# Reviewing a minibinder for the pyruvate dehydrogenase E2 component

The target is the E2 component of pyruvate dehydrogenase from Alteromonadales, possibly just one domain of it. E2 transfers acetyl groups to coenzyme A.

Target sequence: MSQPDKVIPLKGLRGMIANNMMSSLQQSAQLSFMTDVMIDPLLNFRKIFKDRGIAIGVEDVLLKCVSQSLAHYPIFNGTIEQGEIRLKNDHAISIATPIAGGLAAPKIDNINLLSLEEISSQRRDLISRAHNNQLKPSEMSGGTFTISNLGQTRVTYFTPIINSPQIAILGIGRIKSQVKLDKNGVCIEYNTMGLSLTCDHRAIDGQPAGDFLTHLAETIEQLTEGSFT

Starting design, an 84-residue minibinder: ESFADRFNPNDPEYLRLREELIKRLGDEDLSKNELKFLKTIIRFAYILFFEENPKKKTITLDEFYDAIQKAVKYFQLSYYYDDN

The predicted pose of the binder on its target:
Amino acid sequence: MSQPDKVIPLKGLRGMIANNMMSSLQQSAQLSFMTDVMIDPLLNFRKIFKDRGIAIGVEDVLLKCVSQSLAHYPIFNGTIEQGEIRLKNDHAISIATPIAGGLAAPKIDNINLLSLEEISSQRRDLISRAHNNQLKPSEMSGGTFTISNLGQTRVTYFTPIINSPQIAILGIGRIKSQVKLDKNGVCIEYNTMGLSLTCDHRAIDGQPAGDFLTHLAETIEQLTEGSFT
Amino acid sequence: ESFADRFNPNDPEYLRLREELIKRLGDEDLSKNELKFLKTIIRFAYILFFEENPKKKTITLDEFYDAIQKAVKYFQLSYYYDDN
């Protein structure tokens, strides 16, 4: 009649991973901040590339936007470990990627130096190789910032756990429709996307975190055809 | 050239150690995806060890276990990844 309870022991491999996640939370002062961004400029920007026959994902554009904000606020691009904060010149952004049985976060090096097409090509390659158990340790270490995307769900905001020893992680939520009145009182429809930033408060106070998210949101909202040229 | 580029997944010693580690680290009733995940982490740990220790020619079971503890930091679990 009723099925027995499903028991999943936290031992062996699962125990090791569980202990690592607890250790990450215990070693940093994680604090999260959330905002909405008007995403229509990014969607329109992607359409321009699509009309040229070039498939560019939302995450590809977001990686460049994040890279511009990291350039403006370098404290977010680095590591904190062994009593030291190390600010990195390379924008080596890790991308949370589903794999069989879990999640890996391979990185793309030098985002600040890559074109959108190069980012898209490398991200596609990393995802494919992640699914085929072909990721190398060099691709999984040395990241300076992470993005994690739950936009295929109904999640708007969440509190992602920092990818230790990095200092911050950006959570990307769903895109949803909104309505506002323009200056003439006419209803206009627009789209928003949730942004969630978790920071290590040992390195980053609330004002810098707010400034980073503001800059990122404005960078996304100001995207035009000529952006990143 | 990195060890990742030279790595032979069919190396008999690697496969022997991998099977021993699967017994040590796995639950008795691993799902297909759980087994794939464990194998992914074991492979990653093996490569990581030789990249960090380029003068070594072999790895002991204890060293391999310690490498797995380092490797798990790069991965997270999914509790429902095997559902149809």

The site on the target has three parts. One is a helix carrying L13, R14, M16, I17, N20 and M21, preceded by G12. Another is the strand and loop segment from I99 to A104. The third runs from N133 to S141 and includes P137 and M140. The binder meets them mainly with its second and third helices and the loop that follows.

Every structure and outcome here is a prediction, with no affinity measurement behind it. Each mutant is built on the running best and compared with it.

## The flanks of the interface

K39A/Y74E is predicted to be neutral, so the starting design remains the running best. Binder K39 only grazes target N133, and alanine has little contact to give up. At binder position 74, glutamate lies against target M140 and S141 as tyrosine does, which suggests that this spot can tolerate a charge.

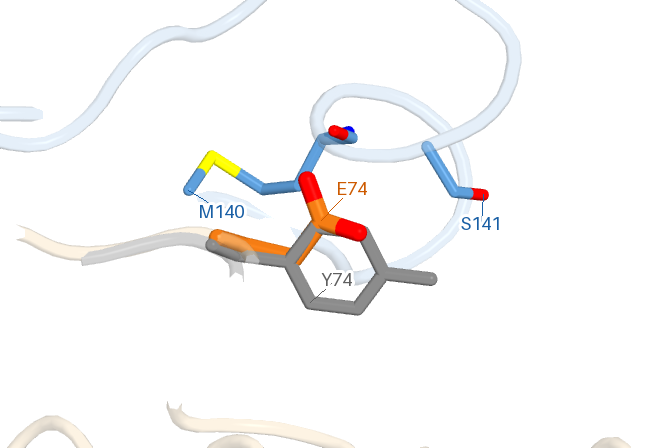
Y74E beside target M140 and S141, with the old side chain gray, the new one orange and target residues blue, as in all the close-ups. Each close-up shows one of several predicted models, with close polar atoms joined by dashes; a bond that most other predictions lack is treated as absent in the text.

With R43L/Y65R, computed binding is essentially unchanged, and neither replacement is kept. Binder R43 rests on target N133 and hydrogen-bonds to the backbone of L135, whereas leucine has no side-chain donor and hardly reaches N133. Arginine at binder position 65 gives up the tyrosine's contact with target M16. These contacts may be dispensable, or a new one between binder E51 and target P137 may offset their loss.

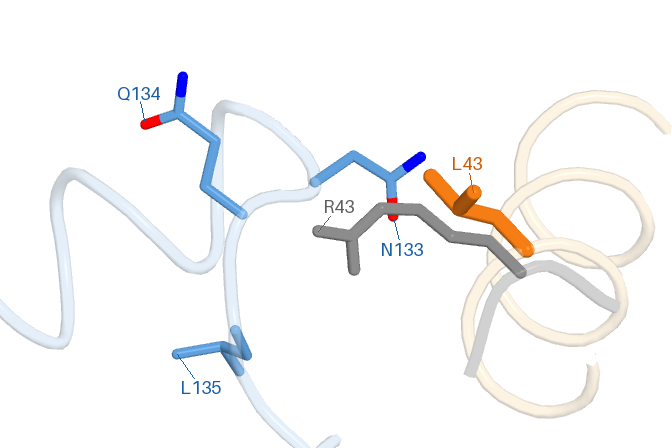
R43L with target N133, Q134 and L135.

L25W/E34D/F44W sends computed binding down and is set aside. Binder W44 keeps the phenylalanine's contacts with target P137 and M140, adds L135 and K136, and hydrogen-bonds to the L135 backbone, while binder R43 loses its bond there. Binder W25 still covers target G12 and M16 but lacks the leucine's backbone hydrogen bond with L13. The shorter D34 retains the salt bridge to target R14 without the packing. The larger rings may disturb more than they add, though the replacements cannot be separated.

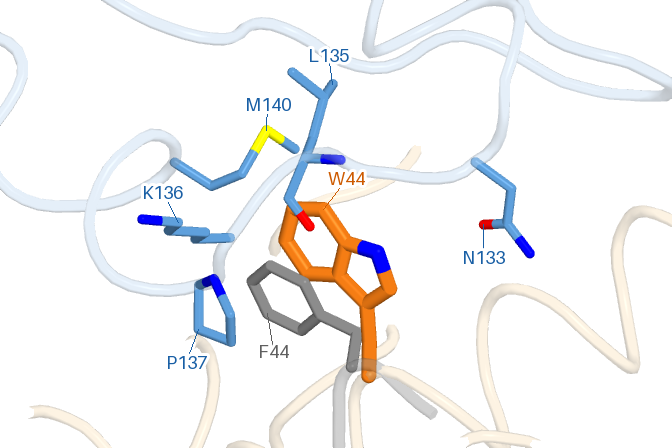
F44W with target N133, L135, K136, P137 and M140.

## Between the target's helix and strand

The predicted effect of L25K/F37N/Y65F is negative, and the starting design stays. Binder F37 spans target L13, I17, I99, G101 and G102, while asparagine offers only a hydrogen bond to the A100 backbone. Binder K25 merely brushes target G12 and L13, losing the leucine's packing and backbone bond. F65 preserves the contact with target M16. Lost nonpolar contact at binder position 25, 37 or both is a plausible cause.

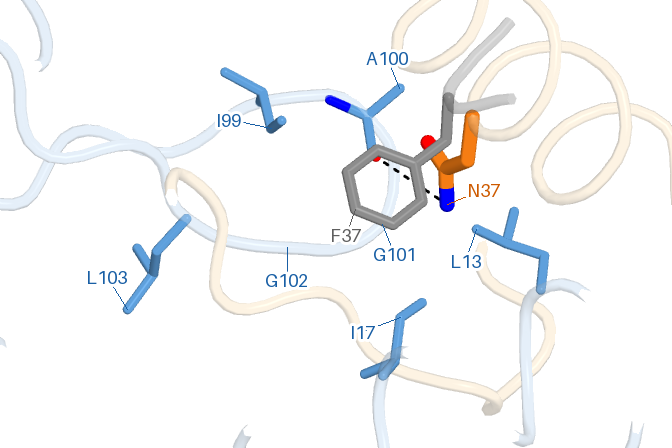
F37N among target L13, I17 and I99 through L103.

L38T/L77Y is predicted to be beneficial and becomes the running best. The partners of both positions are unchanged: binder T38 sits on target L13, and Y77 on R14 and I17. A tyrosine ring could suit a surface made of an arginine and an aliphatic side chain, since it can lie against both. The contacts themselves do not explain the gain, however, and a few are lost elsewhere, including binder F37 with target L13.

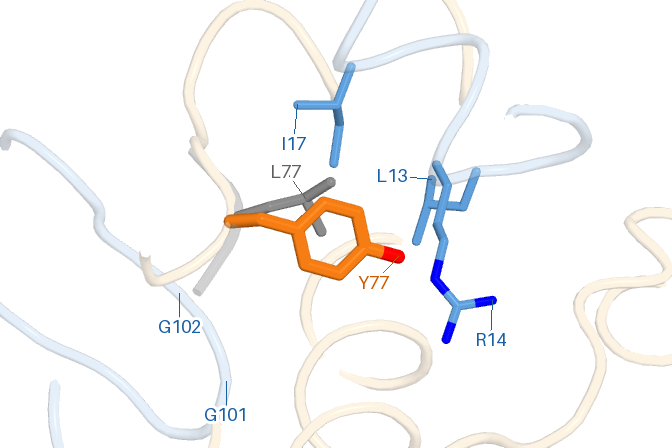
L77Y with target L13, R14, I17, G101 and G102.

F37G/F44L leaves computed binding about level and is not adopted. Glycine at binder position 37 loses the ring's packing on target I17, I99, G101 and G102, and binder Q76 also comes away from target M21 and L103. L44 still covers target P137 and M140. New contacts, binder I68 with target M16 and Q76 with target N163, may compensate, but the result is surprising. It cautions against blaming the earlier drop on the loss of the F37 ring alone.

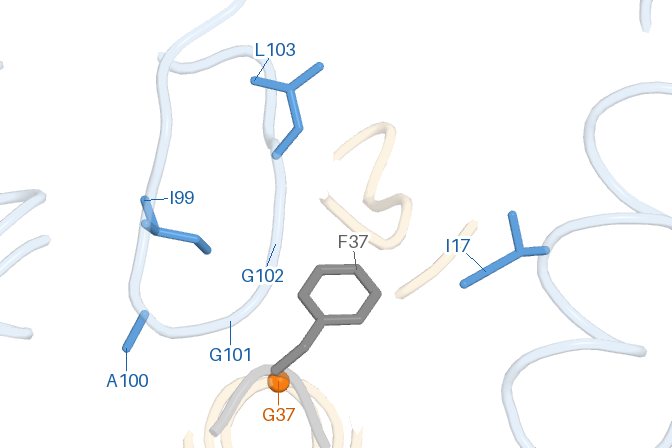
F37G with target I17 and I99 through L103.

L48K/Q76L/Y77N is inferior by the score, so the running best holds. Binder K48 still touches target P137. L76 keeps the glutamine's packing on target M21 and L103 and its backbone hydrogen bond with L103. The visible loss is at binder position 77, where asparagine reaches target I17 but no longer R14. This suggests that the position needs a larger side chain, although the other replacements may contribute.

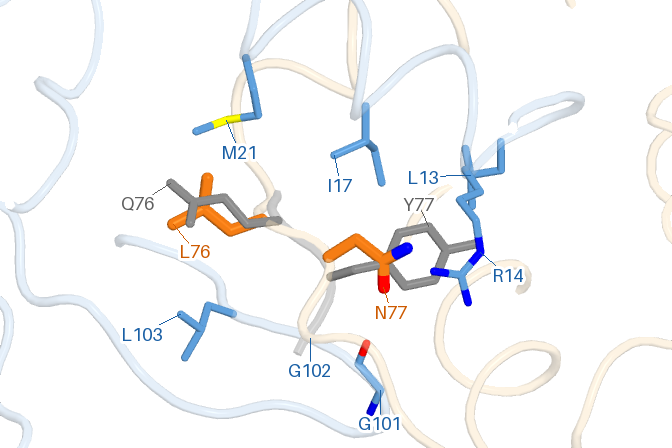
Q76L and Y77N with target L13, R14, I17, M21 and G101 through L103.

## The patch from target N133 to S141

For E1M/T40S, computed binding falls, and the pair is dropped. Binder residue 1 makes no lasting contact with the target in either form. Serine at binder position 40 keeps the hydrogen bond to target N133 but, lacking the threonine's methyl group, no longer packs against it. Binder Y77 meanwhile gains a hydrogen bond to target R14. Such small changes give no clear account of the decline.

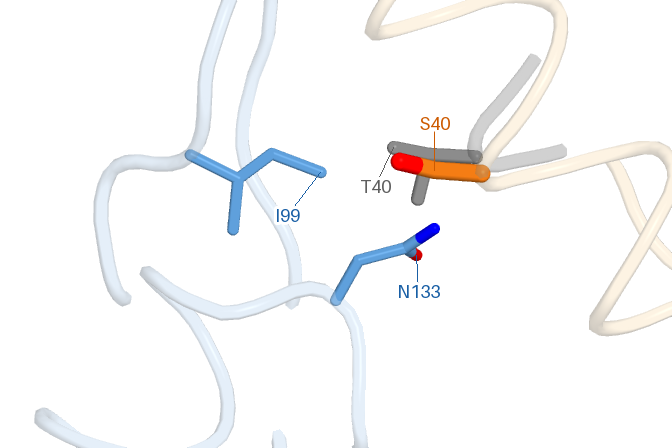
T40S with target I99 and N133.

I47A/Y74M is predicted to be deleterious and is not carried forward. Binder A47 still contacts target P137, though with less nonpolar surface to offer than isoleucine. M74 keeps target M140 but loses S141, whereas tyrosine and glutamate reach both. Thinner coverage of this patch may be the cost, despite some added packing elsewhere, such as binder F44 on target K136.

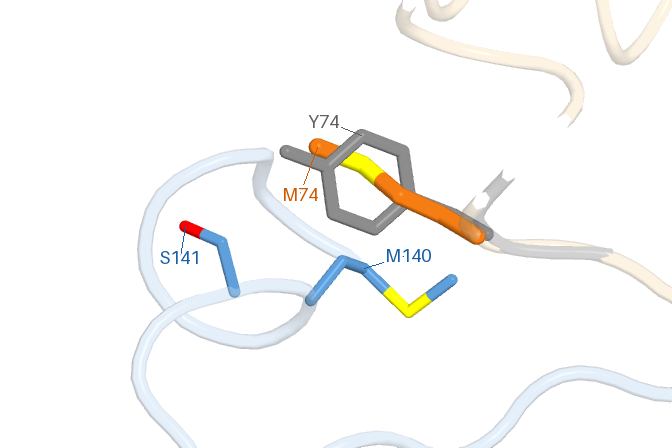
Y74M beside target M140 and S141.

## Along the target's helix

L25Q/K73L lowers computed binding, leaving the running best in place. Binder Q25 trades the leucine's packing on target G12 for a hydrogen bond to the L13 backbone. L73 settles against target N20, which lysine only skims. One possible reading is that a nonpolar group is a poor partner for the N20 amide. Another is that the new hydrogen bond does not repay the lost packing and the removal of water from glutamine.

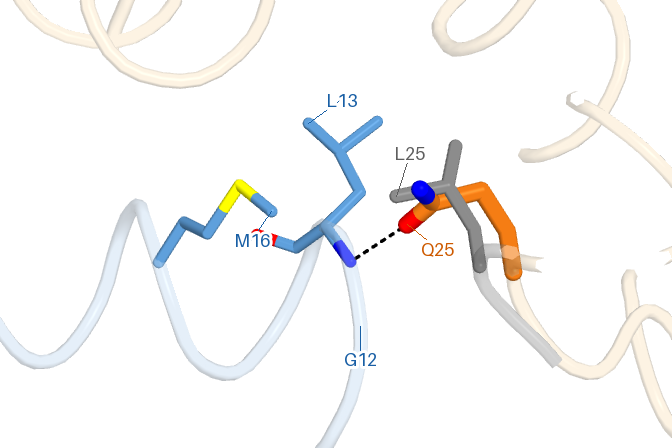
L25Q with target G12, L13 and M16.

I41V/V72S/Y74F raises computed binding and takes over as the running best. The clearest change is at binder position 72, where valine's packing on target M16 and I17 gives way to hydrogen bonds with N20 from both serine's side chain and its backbone. V41 stays on target L13, and F74 covers M140 and S141 without the tyrosine hydroxyl. Binder F37 and I68 also gain contact with target L13, and I68 with M16. Smaller side chains may let the helices fit more closely while giving N20 a polar partner, but no replacement can be credited alone.

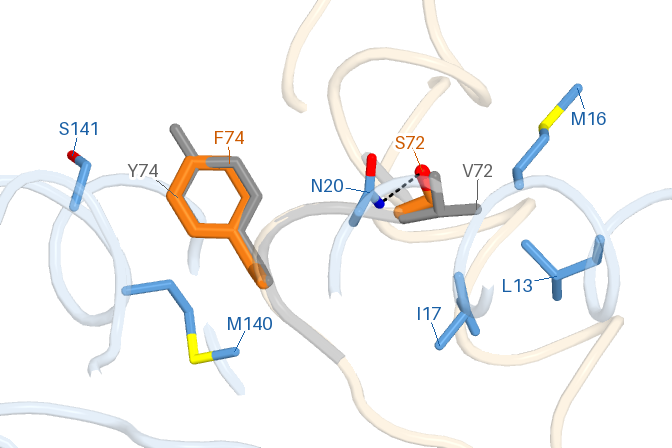
Y74F and V72S with target L13, M16, I17, N20, M140 and S141.

## The binder's second helix and the loop after its third

E51D/F75Y has no clear predicted effect and is not retained. The shorter D51 on the binder barely reaches target P137, against which glutamate packs. Y75 occupies the same nonpolar surface as phenylalanine, formed by target I99, A104 and M140, so there appears to be room for a hydroxyl. Binder T40 and R43 lose their hydrogen bonds to target N133 with no evident net cost.

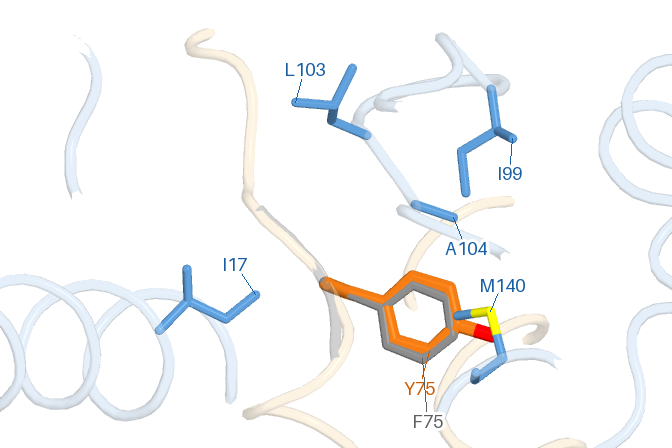
F75Y with target I17, I99, L103, A104 and M140.

Computed binding drops sharply with V41W/S78A, which is discarded. Binder W41 extends beyond target L13 to M16 and I17, while binder D27, F37 and I68 all lose their contacts with L13. A78 also lacks the serine's backbone hydrogen bond with target G101. A likely interpretation is that tryptophan is too bulky for a space that accommodates valine or isoleucine, and displaces its neighbors.

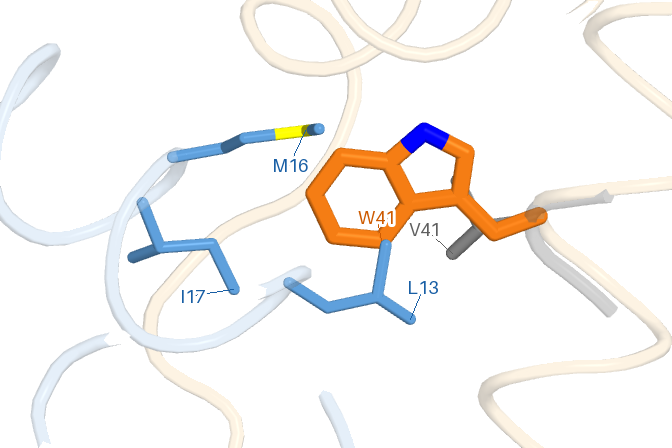
V41W against target L13, M16 and I17.

T40S/F44L/S78T comes out neutral in the prediction, and the running best is unchanged. Binder S40 again keeps its hydrogen bond to target N133 and loses the packing, so that loss is not always accompanied by a penalty. L44 matches phenylalanine's contacts with target K136, P137 and M140. T78 preserves the backbone bond with target G101, adds another hydrogen bond to that backbone and packs on G102. Small gains and losses may cancel.

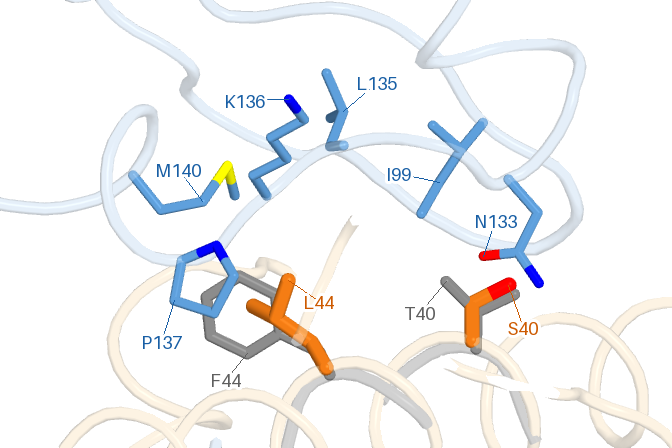
F44L and T40S with target I99, N133, L135, K136, P137 and M140.

## Target N20 and the strand edge

The predicted effect of L25F/E51L/S72L is strongly negative, and none of the three is kept. Binder F25 and L51 retain their positions' contacts with target G12 and P137, respectively. L72 abandons serine's hydrogen bonds with target N20 and presses against L13, M16 and I17, while binder D27 and I68 lose contact with L13. The resemblance to the V41W mutant suggests crowding at the target's helix, here compounded by the loss of a polar partner for N20.

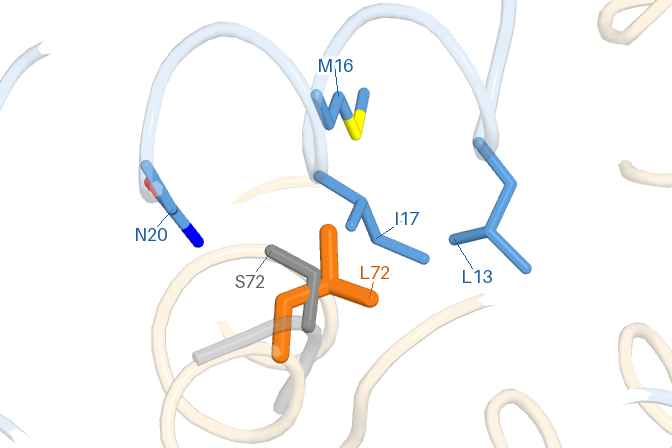
S72L with target L13, M16, I17 and N20.

E34P/L48K/S78A is predicted to bind about as well as the running best, which it does not replace. Proline at binder position 34 removes the salt bridge to target R14. K48 stays on target P137, and A78 exchanges the backbone bond with target G101 for packing on G102. Neither polar contact seems essential. Since L48K and S78A are tolerated here, suspicion for the earlier declines shifts toward the replacements they accompanied, Q76L/Y77N and V41W.

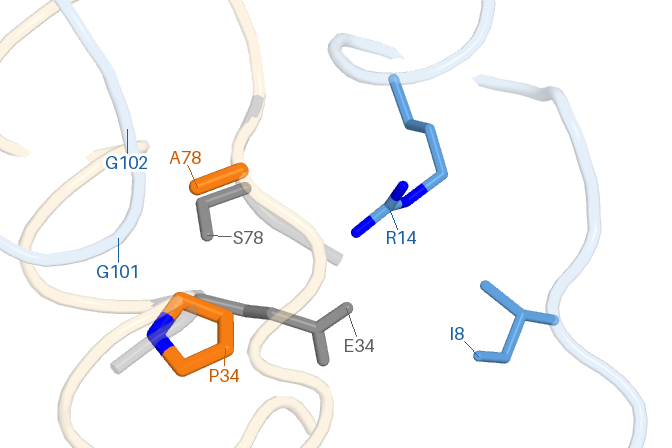
S78A and E34P with target I8, R14, G101 and G102.

With N33M/F75L, computed binding goes down, and the mutant is passed over. Binder M33 packs on target A100 and G101, which asparagine scarcely meets. L75, however, keeps only target A104 and loses I99 and M140. Phenylalanine and tyrosine both span all three, so an aromatic ring is probably needed to bridge this gap, although an effect of M33 cannot be excluded.

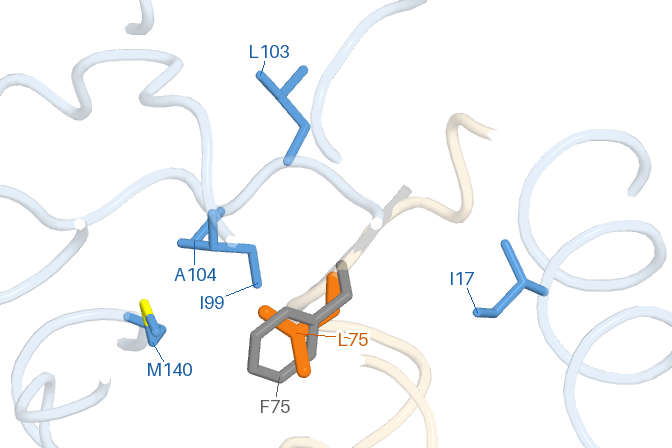
F75L with target I17, I99, L103, A104 and M140.

## What the target asks of a binder

The best design overall carries L38T/L77Y and I41V/V72S/Y74F. Its computed binding is far above that of the start, and its interface is predicted with confidence.

Final sequence: ESFADRFNPNDPEYLRLREELIKRLGDEDLSKNELKFTKTVIRFAYILFFEENPKKKTITLDEFYDAIQKASKFFQYSYYYDDN

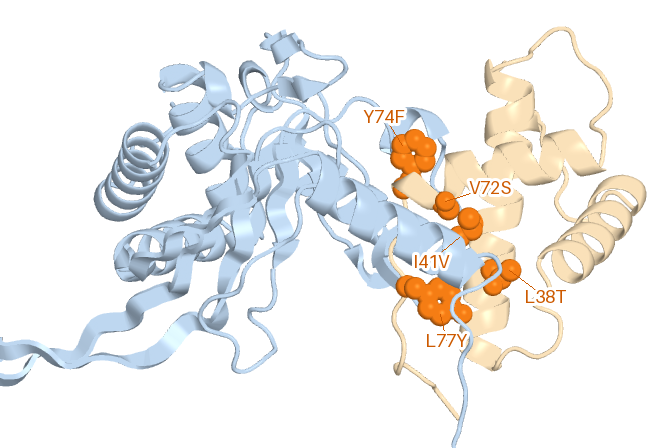
The whole final complex, with the target pale blue, the binder pale orange and the side chains that differ from the start as orange spheres.

Because the replacements come in groups, preferences at individual positions are inferences. Against target L13, M16, I17 and N20, the predictions favor compact binder side chains: threonine at 38, valine at 41 and serine at 72, where it can hydrogen-bond to N20. They favor aromatic rings in the stretch that follows, with binder F74 on target M140 and S141, phenylalanine or tyrosine at 75 across I99, A104 and M140, and Y77 on R14 and I17.

Around target P137, they support keeping binder I47 and either phenylalanine or leucine at 44. Binder L25 is also worth keeping, since every mutant that replaces it has lower computed binding. There appears to be more freedom at binder positions 34, 43, 48, 65 and 78, and even the widely contacting F37 can be lost in one mutant without a clear penalty.

The predictions argue against smaller, nonaromatic side chains at binder positions 75 and 77, and most strongly against added bulk at 41 and 72, where a side chain touches more of the target's helix but its neighbors lose their hold.